Researcher: The target is a MoSC domain-containing protein from Actinomycetota.

Target sequence: MQVLSIHIAKARRLPARPVDSVFAEEGKGLVGDRYHGTRHRHVTIQSQQRLDEAAADLGHGFDPGATRRNITVDAGDIPTAPGTRLHIGDVELEVVRVAAPCRLLDDDIGPGAAAALRRRGGSVFRILRSGTISVGDAVLPA

Starting binder: VNSFLSSFLSDEERRALRAAVEQARQWVREGERRGVSRAELRSRIRLTEYYLRRFRALMSAEAAARDPDYRELERFLRELERQLRRAERQ

Folding the sequences together gives this model.
């Protein structure tokens, strides 16, 4: 399991844009992301493999940034149980909750997108230890 | 023994490969009409490379080399790479 892409949205109304790396700040989130400084919503992580299953159900592909999640890993399941830990390099992450898809995804991706992404949209994490996350980094269980 | 076609993809896997081809086609067309950032081009290239690796593994290297959809995806990857090289010169 490796980081395939990283997306940052500077504000609620701005598109999520790809970056090659981002600094993950303990207790705050990803520097430059709209959720930086929140209490518990620091990073969202999704799986490209699960997005591809949703795309198959929809009958068309979509940009991984359209979900507005931050980290897209290549394959595998994203843990959903609160308290489950992952690390990406020196960064340690803890599951807060499932990242439930919002109906607004139907506007950005197409009709039925939120339904197709149910249980496939990954999880919300908090950052327990600071560091840089880069495309290509291994994602490992703790 | 095997079918006339050398492909080992299921119907669902074939549709997924064709969706990846269509996505790459649209990305190439977008880059022809307007400037696309270097970061966006790198992201598109990485995802296209991910699909090429996945479908090569599903089919085998020999079957992939002969597969028209796989070959078209490779062609679009090369076009995205050309767009990136052009963007890096600016």
């Amino acid at each position: 399991m490796q980081v395939l892409s990283i997306h940052i949205a500077k504000a609620r109304r701005l598109p999520a844009r790809p970056v090659d790396s981002v600094f993950a700040e303990e207790g705050k989130g990803l520097v430059g992301d709209r959720y930086h400084g929140t209490r518990h919503r620091h990073v969202t992580i999704q799986s490209q493999q699960r997005l591809d299953e949703a795309a198959a159900d929809l009958g068309h592909g979509f940009d991984p940034g359209a979900t507005r999640r931050n980290i897209t890993v290549d394959a595998g399941d994203i843990p959903t149980a609160p308290g489950t830990r992952l690390h990406i390099g020196d960064v340690e992450l803890e599951v807060v909750r499932v990242a439930a898809p919002c109906r607004l995804l139907d506007d950005d991706i197409g009709p039925g997108a939120a339904a197709a992404l149910r249980r496939r949209g990954g999880s919300v994490f908090r950052i327990l230890r600071s560091g840089t996350i880069s495309v290509g980094d291994a994602v490992l269980p703790a | 023994v095997n079918s006339f076609l050398s492909s080992f993809l299921s119907d669902e896997e074939r549709r997924a490969l064709r969706a990846a081809v269509e996505q790459a086609r649209q990305w190439v067309r977008e880059g022809e009409r307007r400037g696309v950032s270097r970061a966006e081009l790198r992201s598109r290239i990485r995802l296209t490379e991910y699909y090429l690796r996945r479908f090569r593994a599903l089919m085998s290297a020999e079957a992939a080399a002969r597969d028209p959809d796989y070959r078209e995806l490779e062609r679009f990857l090369r076009e995205l790479e050309r767009q990136l090289r052009r963007a890096e010169r600016q």

Modeller: All structures and outcomes here are computed, and none has been measured experimentally.

Researcher: What happens when the binder takes E to D at position 12, A to R at 39 and R to F at 42?

Modeller: The mutant ranks far worse, with no reliable placement on the target. In the starting binder's third helix, R42 forms a salt bridge with target D20 and A39 grazes target P18, while E12, in the second helix, has no lasting contact. Phenylalanine cannot make that bridge, though the mutations cannot be judged separately.

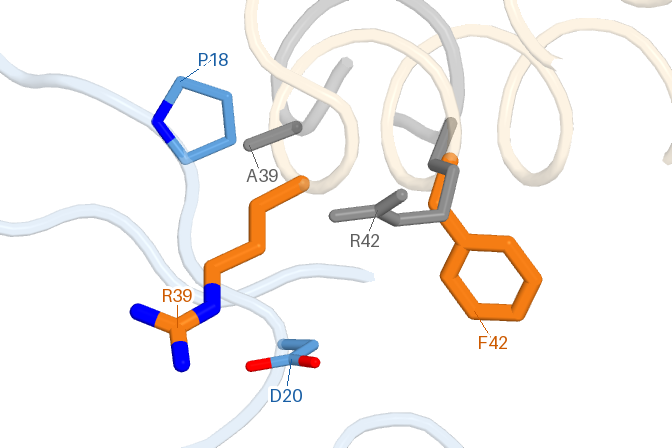
A to R at 39 and R to F at 42 near target P18 and D20, with old side chains gray, new ones orange and target residues blue. Here and below, any dashes link polar atoms that lie close in one sampled model; only those that persist from model to model count as bonds in the text.

Researcher: And Q to R at position 23 with R to V at 54?

Modeller: The predicted effect is strongly negative, and the binding mode becomes uncertain. Binder Q23 originally hydrogen-bonds to the target's F62 backbone, and binder R54 pairs with target D52. Valine removes that charge pairing, which may contribute.

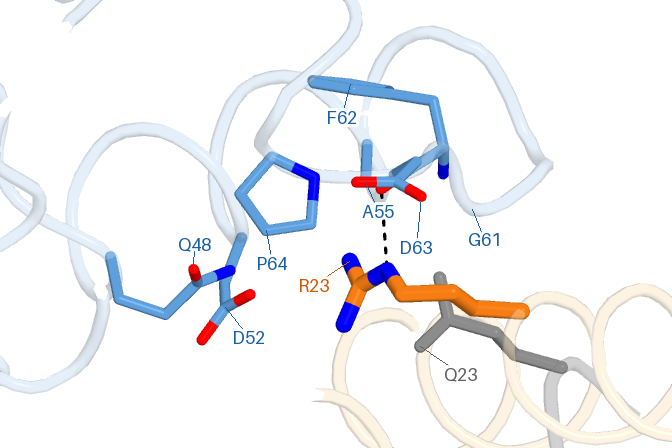
Q to R at 23, with target G61, F62 and D63.

Researcher: What about W to Y at position 27, R to Q at 42 and Y to H at 50?

Modeller: It ranks worse. Binder Y27 loses tryptophan's faint contact with target D63, and neutral Q42 only brushes target D20. The smaller H50 still rests against target L4 and D74, but gives up Q48 and a hydrogen bond to the D74 backbone. New contacts along the target's H60 to F62 loop apparently do not compensate.

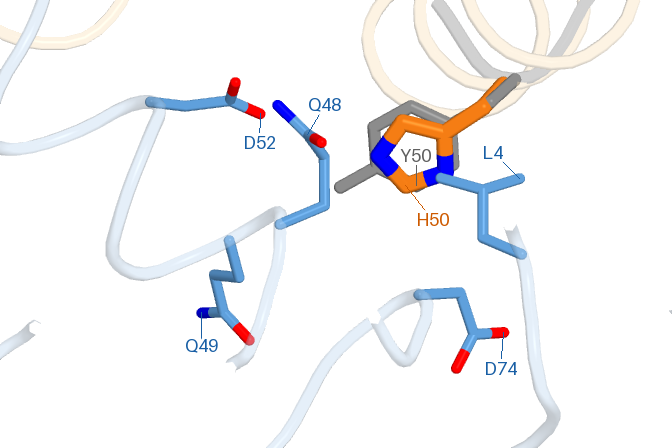
Y to H at 50, with target L4, Q48 and D74.

Researcher: Suppose we combine R to I at position 38, S to Y at 43 and R to V at 44?

Modeller: That is predicted to be very damaging, leaving no trustworthy complex. Of the original residues, only binder S43 steadily touches the target, at P18. The old contacts do not explain the drop.

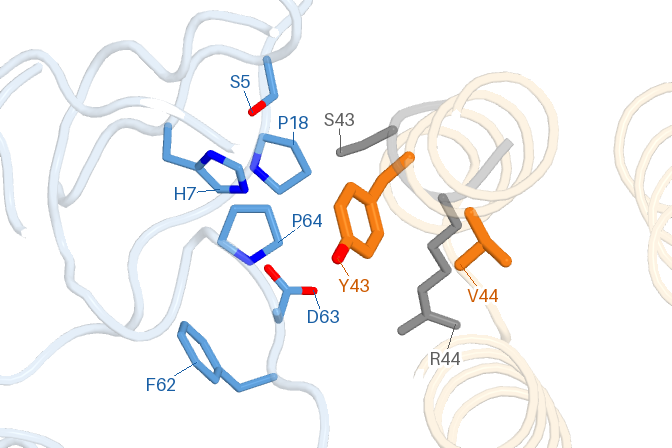
S to Y at 43 and R to V at 44, overlaid on the earlier pose near target P18, D63 and P64.

Researcher: How does S to H at position 43 fare?

Modeller: It ranks far better and becomes the running best. Binder H43 keeps serine's contact with target P18, reaches H7 and P64, and hydrogen-bonds to D63. A ring carrying polar nitrogens seems well suited to a site bordered by prolines and a carboxylate.

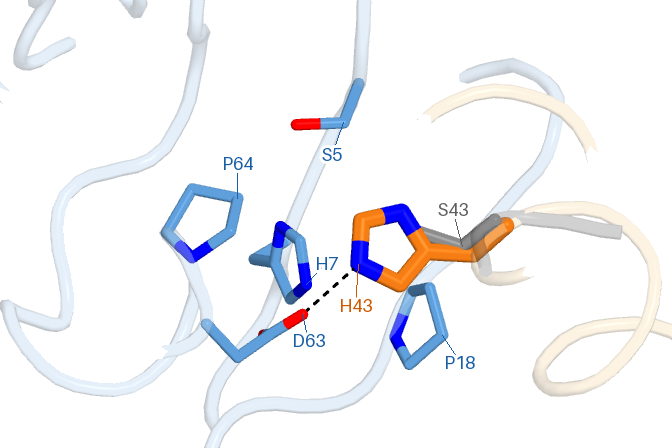
S to H at 43, with target H7, P18, D63 and P64.

Researcher: From there, E to P at position 40 and R to M at 54?

Modeller: They are predicted to diminish binding sharply, and no dependable pose emerges. Binder E40 otherwise lies against target P18, and proline may disturb its helix. Methionine cannot reproduce binder R54's salt bridge to target D52.

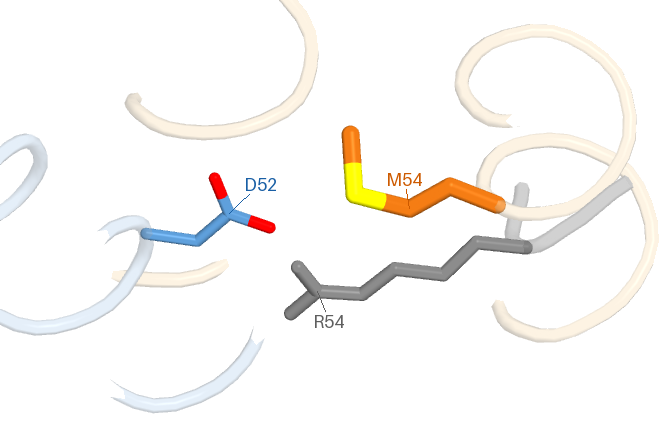
R to M at 54, overlaid on the earlier pose beside target D52.

Researcher: What about R to Q at position 42 and H to Y at 43?

Modeller: This mutant ranks far worse. Binder Y43 retains the hydrogen bond to target D63 and contact with H7 and P18, but trades P64 for S5. Binder Q42 loses the salt bridge to target D20. Either change could be responsible.

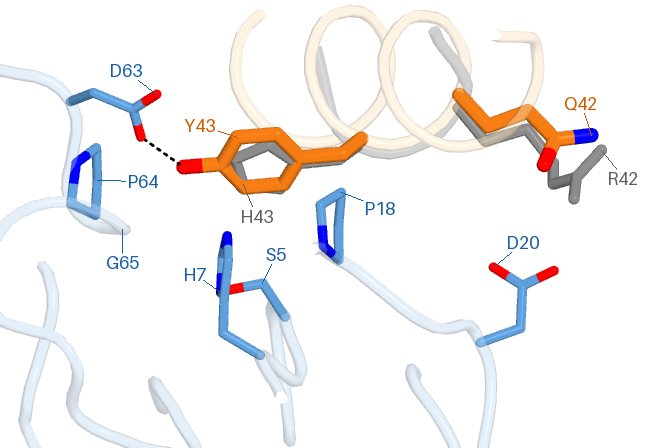
H to Y at 43 and R to Q at 42, with target P18, D20, D63 and P64.

Researcher: And E to N at position 40 with L to R at 47?

Modeller: The predicted effect is heavily negative, with the binder's position unresolved. In the running best, binder E40 meets target P18, and binder L47 nestles against target Q48 and P64. A long, charged arginine may fit that leucine site poorly.

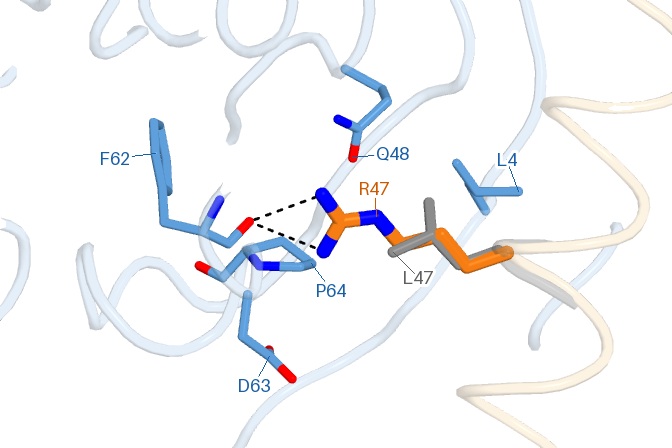
L to R at 47, with target Q48 and P64.

Researcher: How about R to Q at position 15, E to D at 40 and R to Q at 42?

Modeller: Together they rank far worse. Binder Q15 skims target A56, as arginine does, and also G59. Binder D40 stays on target P18 and gains a salt bridge to R17, while Q42 forfeits the one to target D20. Each mutant with Q42 so far does poorly, but always alongside other mutations.

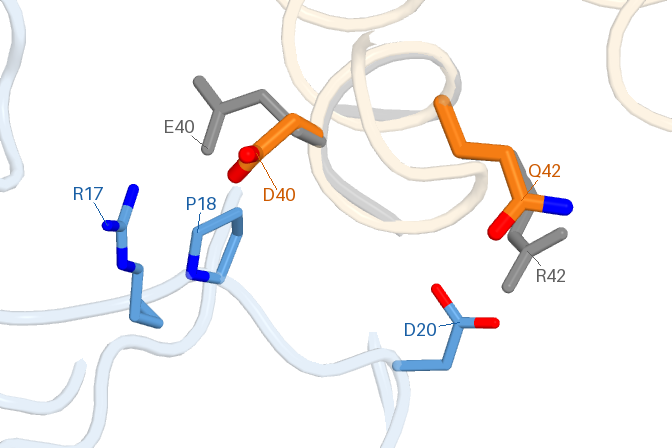
E to D at 40 and R to Q at 42, with target R17, P18 and D20.

Researcher: What does Y to R at position 50 do?

Modeller: It is predicted to be severely damaging, and no convincing pose remains. Binder Y50 sits against target L4, Q48 and D74, hydrogen-bonding to D52 and the D74 backbone. In this sequence, the ring may be needed to seat the helix.

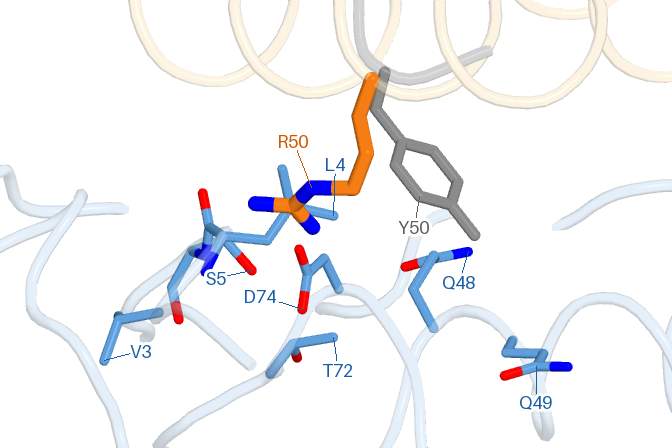
Y to R at 50, overlaid on the earlier pose near target L4, Q48 and D74.

Researcher: And A to Y at position 39 with Y to D at 51?

Modeller: The pair ranks far worse and cannot be docked with confidence. Binder A39 has only a glancing contact with target P18, whereas binder Y51 hydrogen-bonds to Q48 and D52 on a target helix. Aspartate is shorter and would bring negative charge near D52, a plausible cost.

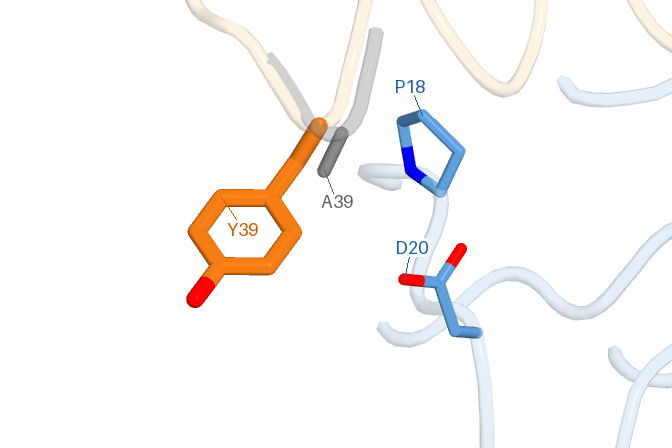
A to Y at 39, overlaid on the earlier pose near target P18 and D20.

Researcher: What of Q to D at position 23, W to E at 27 and E to K at 40?

Modeller: They are predicted to diminish binding greatly, leaving the arrangement in doubt. Beforehand, binder Q23 lightly touches target G61 to D63, W27 leans on target D63, and E40 on target P18. New carboxylates facing D63 could be repelled.

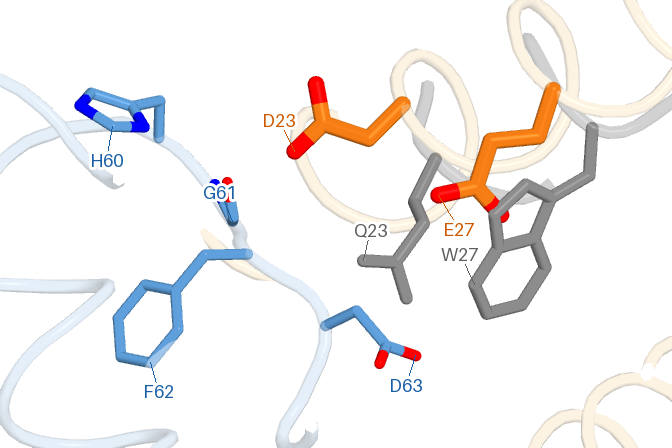
Q to D at 23 and W to E at 27, overlaid on the earlier pose beside target H60 to D63.

Researcher: What about A to V at position 39?

Modeller: It is predicted to be tolerated, ranking about the same, and is not kept. Binder V39 makes fuller nonpolar contact with target P18 and reaches V19. Binder Y50 meanwhile loses its hydrogen bond to the target's D74 backbone, perhaps offsetting the gain.

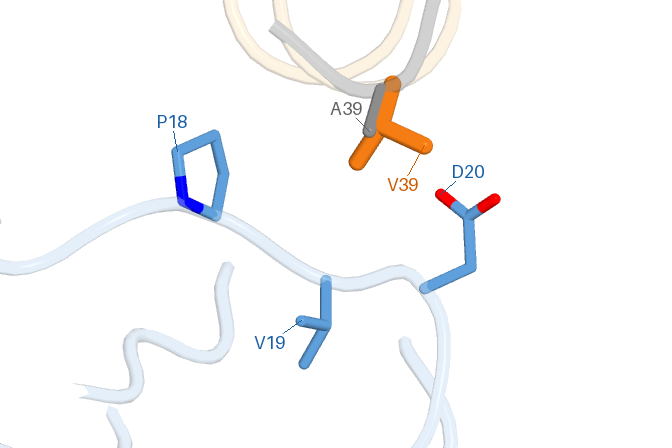
A to V at 39, with target P18, V19 and D20.

Researcher: And E to Q at position 22 with W to Y at 27?

Modeller: The predicted effect is positive, and both join the running best. Binder Y27 hydrogen-bonds to target D63, where tryptophan simply rests against it. Binder Q22 comes within light contact of target H60 and G61, which glutamate does not steadily reach. A hydroxyl suits a carboxylate partner, but the credit cannot be divided.

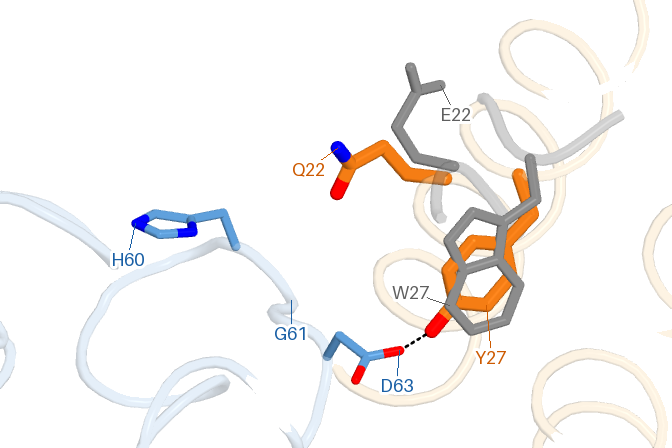
W to Y at 27 and E to Q at 22, with target H60, G61 and D63.

Researcher: Binder E40 is near the like charge of target D63. What does E to V at position 40 do?

Modeller: It ranks far worse. Valine removes that charge and still touches target P18, but binder H43 loses target H7. Valine's weaker preference for helices might matter, though the contacts hardly explain so large a fall.

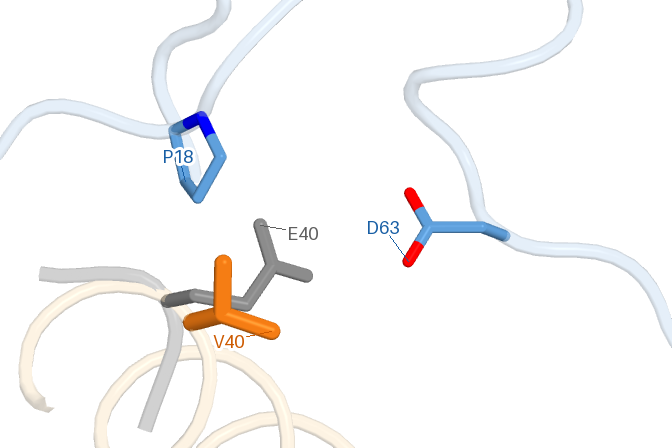
E to V at 40, with target P18 and D63.

Researcher: How about R to L at position 46 and Y to N at 50?

Modeller: That is predicted to be highly damaging, with no credible pose. Binder R46 otherwise bridges to target D20 and touches V135, while Y50 spans target L4, Q48 and D74. Leucine lacks the charge and asparagine the reach, so both may contribute.

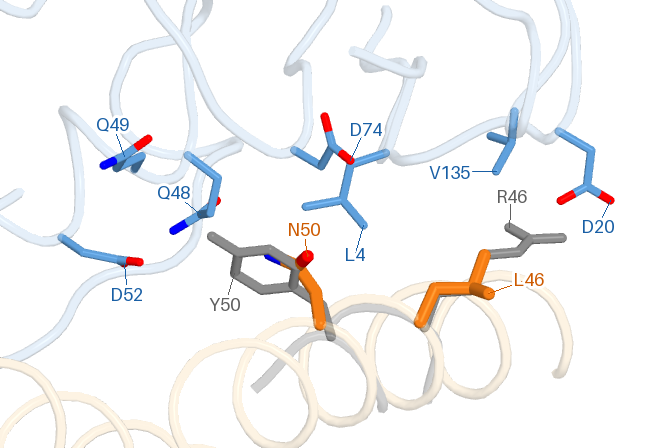
Y to N at 50 and R to L at 46, with target L4, D20, Q48, D74 and V135.

Researcher: What about Q to L at position 23, A to V at 39 and Y to R at 50?

Modeller: These are predicted to boost binding, and all enter the running best. Binder L23 lies against target G61 and F62, giving up glutamine's backbone hydrogen bond, and V39 covers target P18 and V19. Binder R50 keeps target L4, Q48 and the D74 backbone bond, and adds a salt bridge to D52, although binder R46 loses its bridge to target D20. Arginine at 50 is damaging alone in the earlier design, so its effect seems to depend on the surrounding sequence.

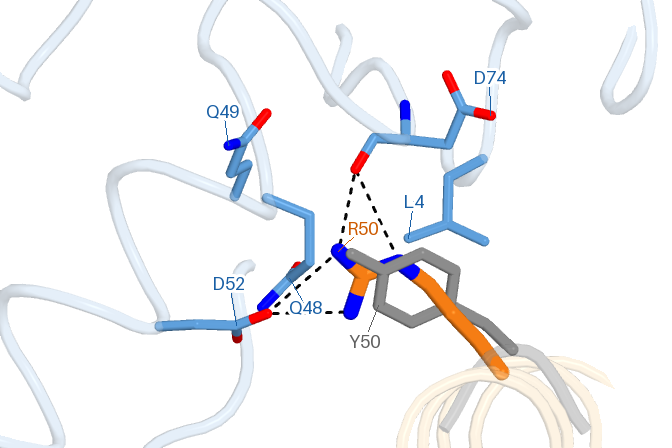
Y to R at 50, with target L4, Q48, D52 and D74.

Researcher: And Q to Y at position 22, H to W at 43 and L to H at 47?

Modeller: The mutant ranks worse. Binder Y22 adds target G61 to its H60 contact, and H47 shifts from target Q48 to P64. Binder W43 touches more of the target but lacks histidine's hydrogen bond to D63, and binder R42 loses its bridge to target D20. Broader contact may not repay those polar losses.

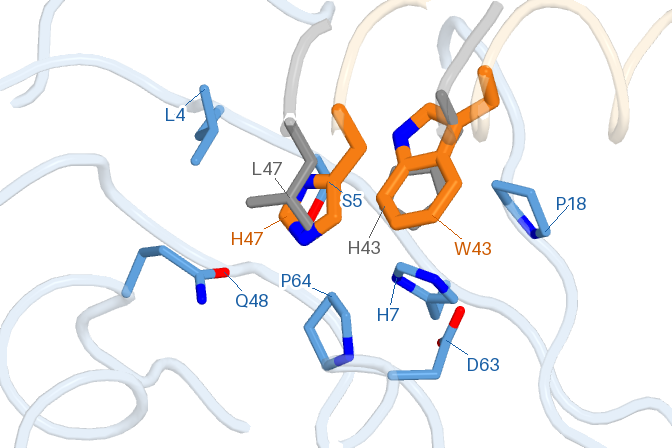
H to W at 43 and L to H at 47, with target P18, Q48, D63 and P64.

Researcher: What does L to N at position 23 do?

Modeller: The predicted effect is strongly negative. Binder N23 still meets target G61 and F62, but binder Y27 loses its hold on target D63, despite new salt bridges elsewhere. Leucine may seat this helix better than a short polar residue does.

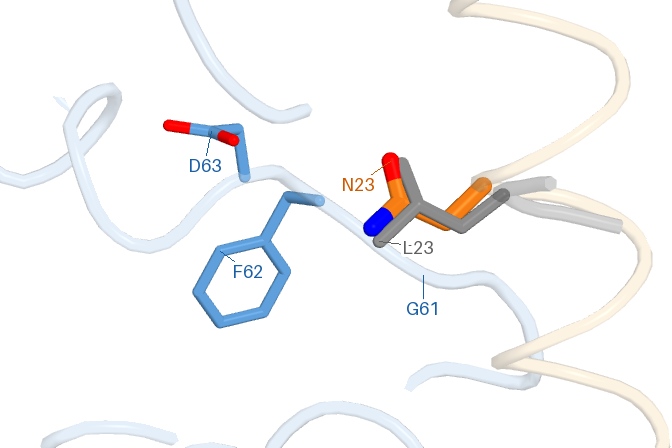
L to N at 23, with target G61, F62 and D63.

Researcher: Which design is best overall?

Modeller: The one carrying Q22, L23, Y27, V39, H43 and R50. It ranks far better than the start, with a confidently predicted interface.

Final binder: VNSFLSSFLSDEERRALRAAVQLARQYVREGERRGVSRVELRHRIRLTERYLRRFRALMSAEAAARDPDYRELERFLRELERQLRRAERQ

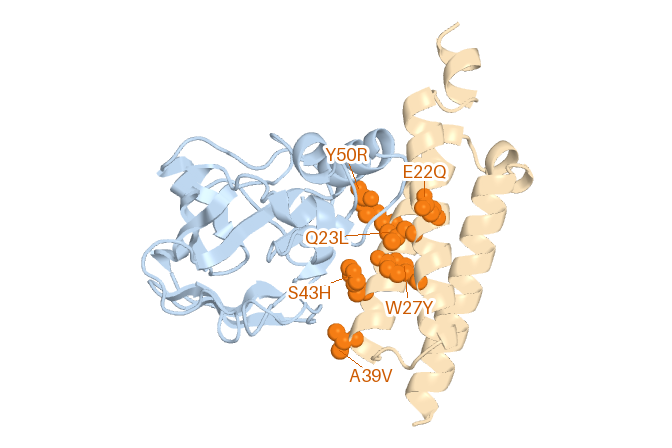
The final complex, with the target pale blue, the binder pale orange and side chains that differ from the start as orange spheres.

Researcher: What does this target want from a binder?

Modeller: The predictions most clearly favor histidine at binder position 43, against target P18 and P64 and hydrogen-bonded to D63. On the second helix, they favor leucine at 23 against the target's G61 and F62, with tyrosine at 27 bonding to D63 and glutamine at 22 beside H60.

On the third helix, the favored design offers arginines at 42 for target D20 and at 54 for D52, leucine at 47 against Q48, and tyrosine at 51 bonding to Q48 and D52. Most evidence for these comes from combined mutations. Position 50 appears to need a long side chain reaching target L4, Q48 and D74: tyrosine, or arginine in a suitable context. Alanine or valine serves at 39.

The predictions disfavor asparagine at 23 and valine at 40, where glutamate is best retained despite nearby target D63. More tentatively, avoid larger rings at 43, removing the binder's arginines at 42, 46 or 54, and adding acidic residues opposite target D52 or D63.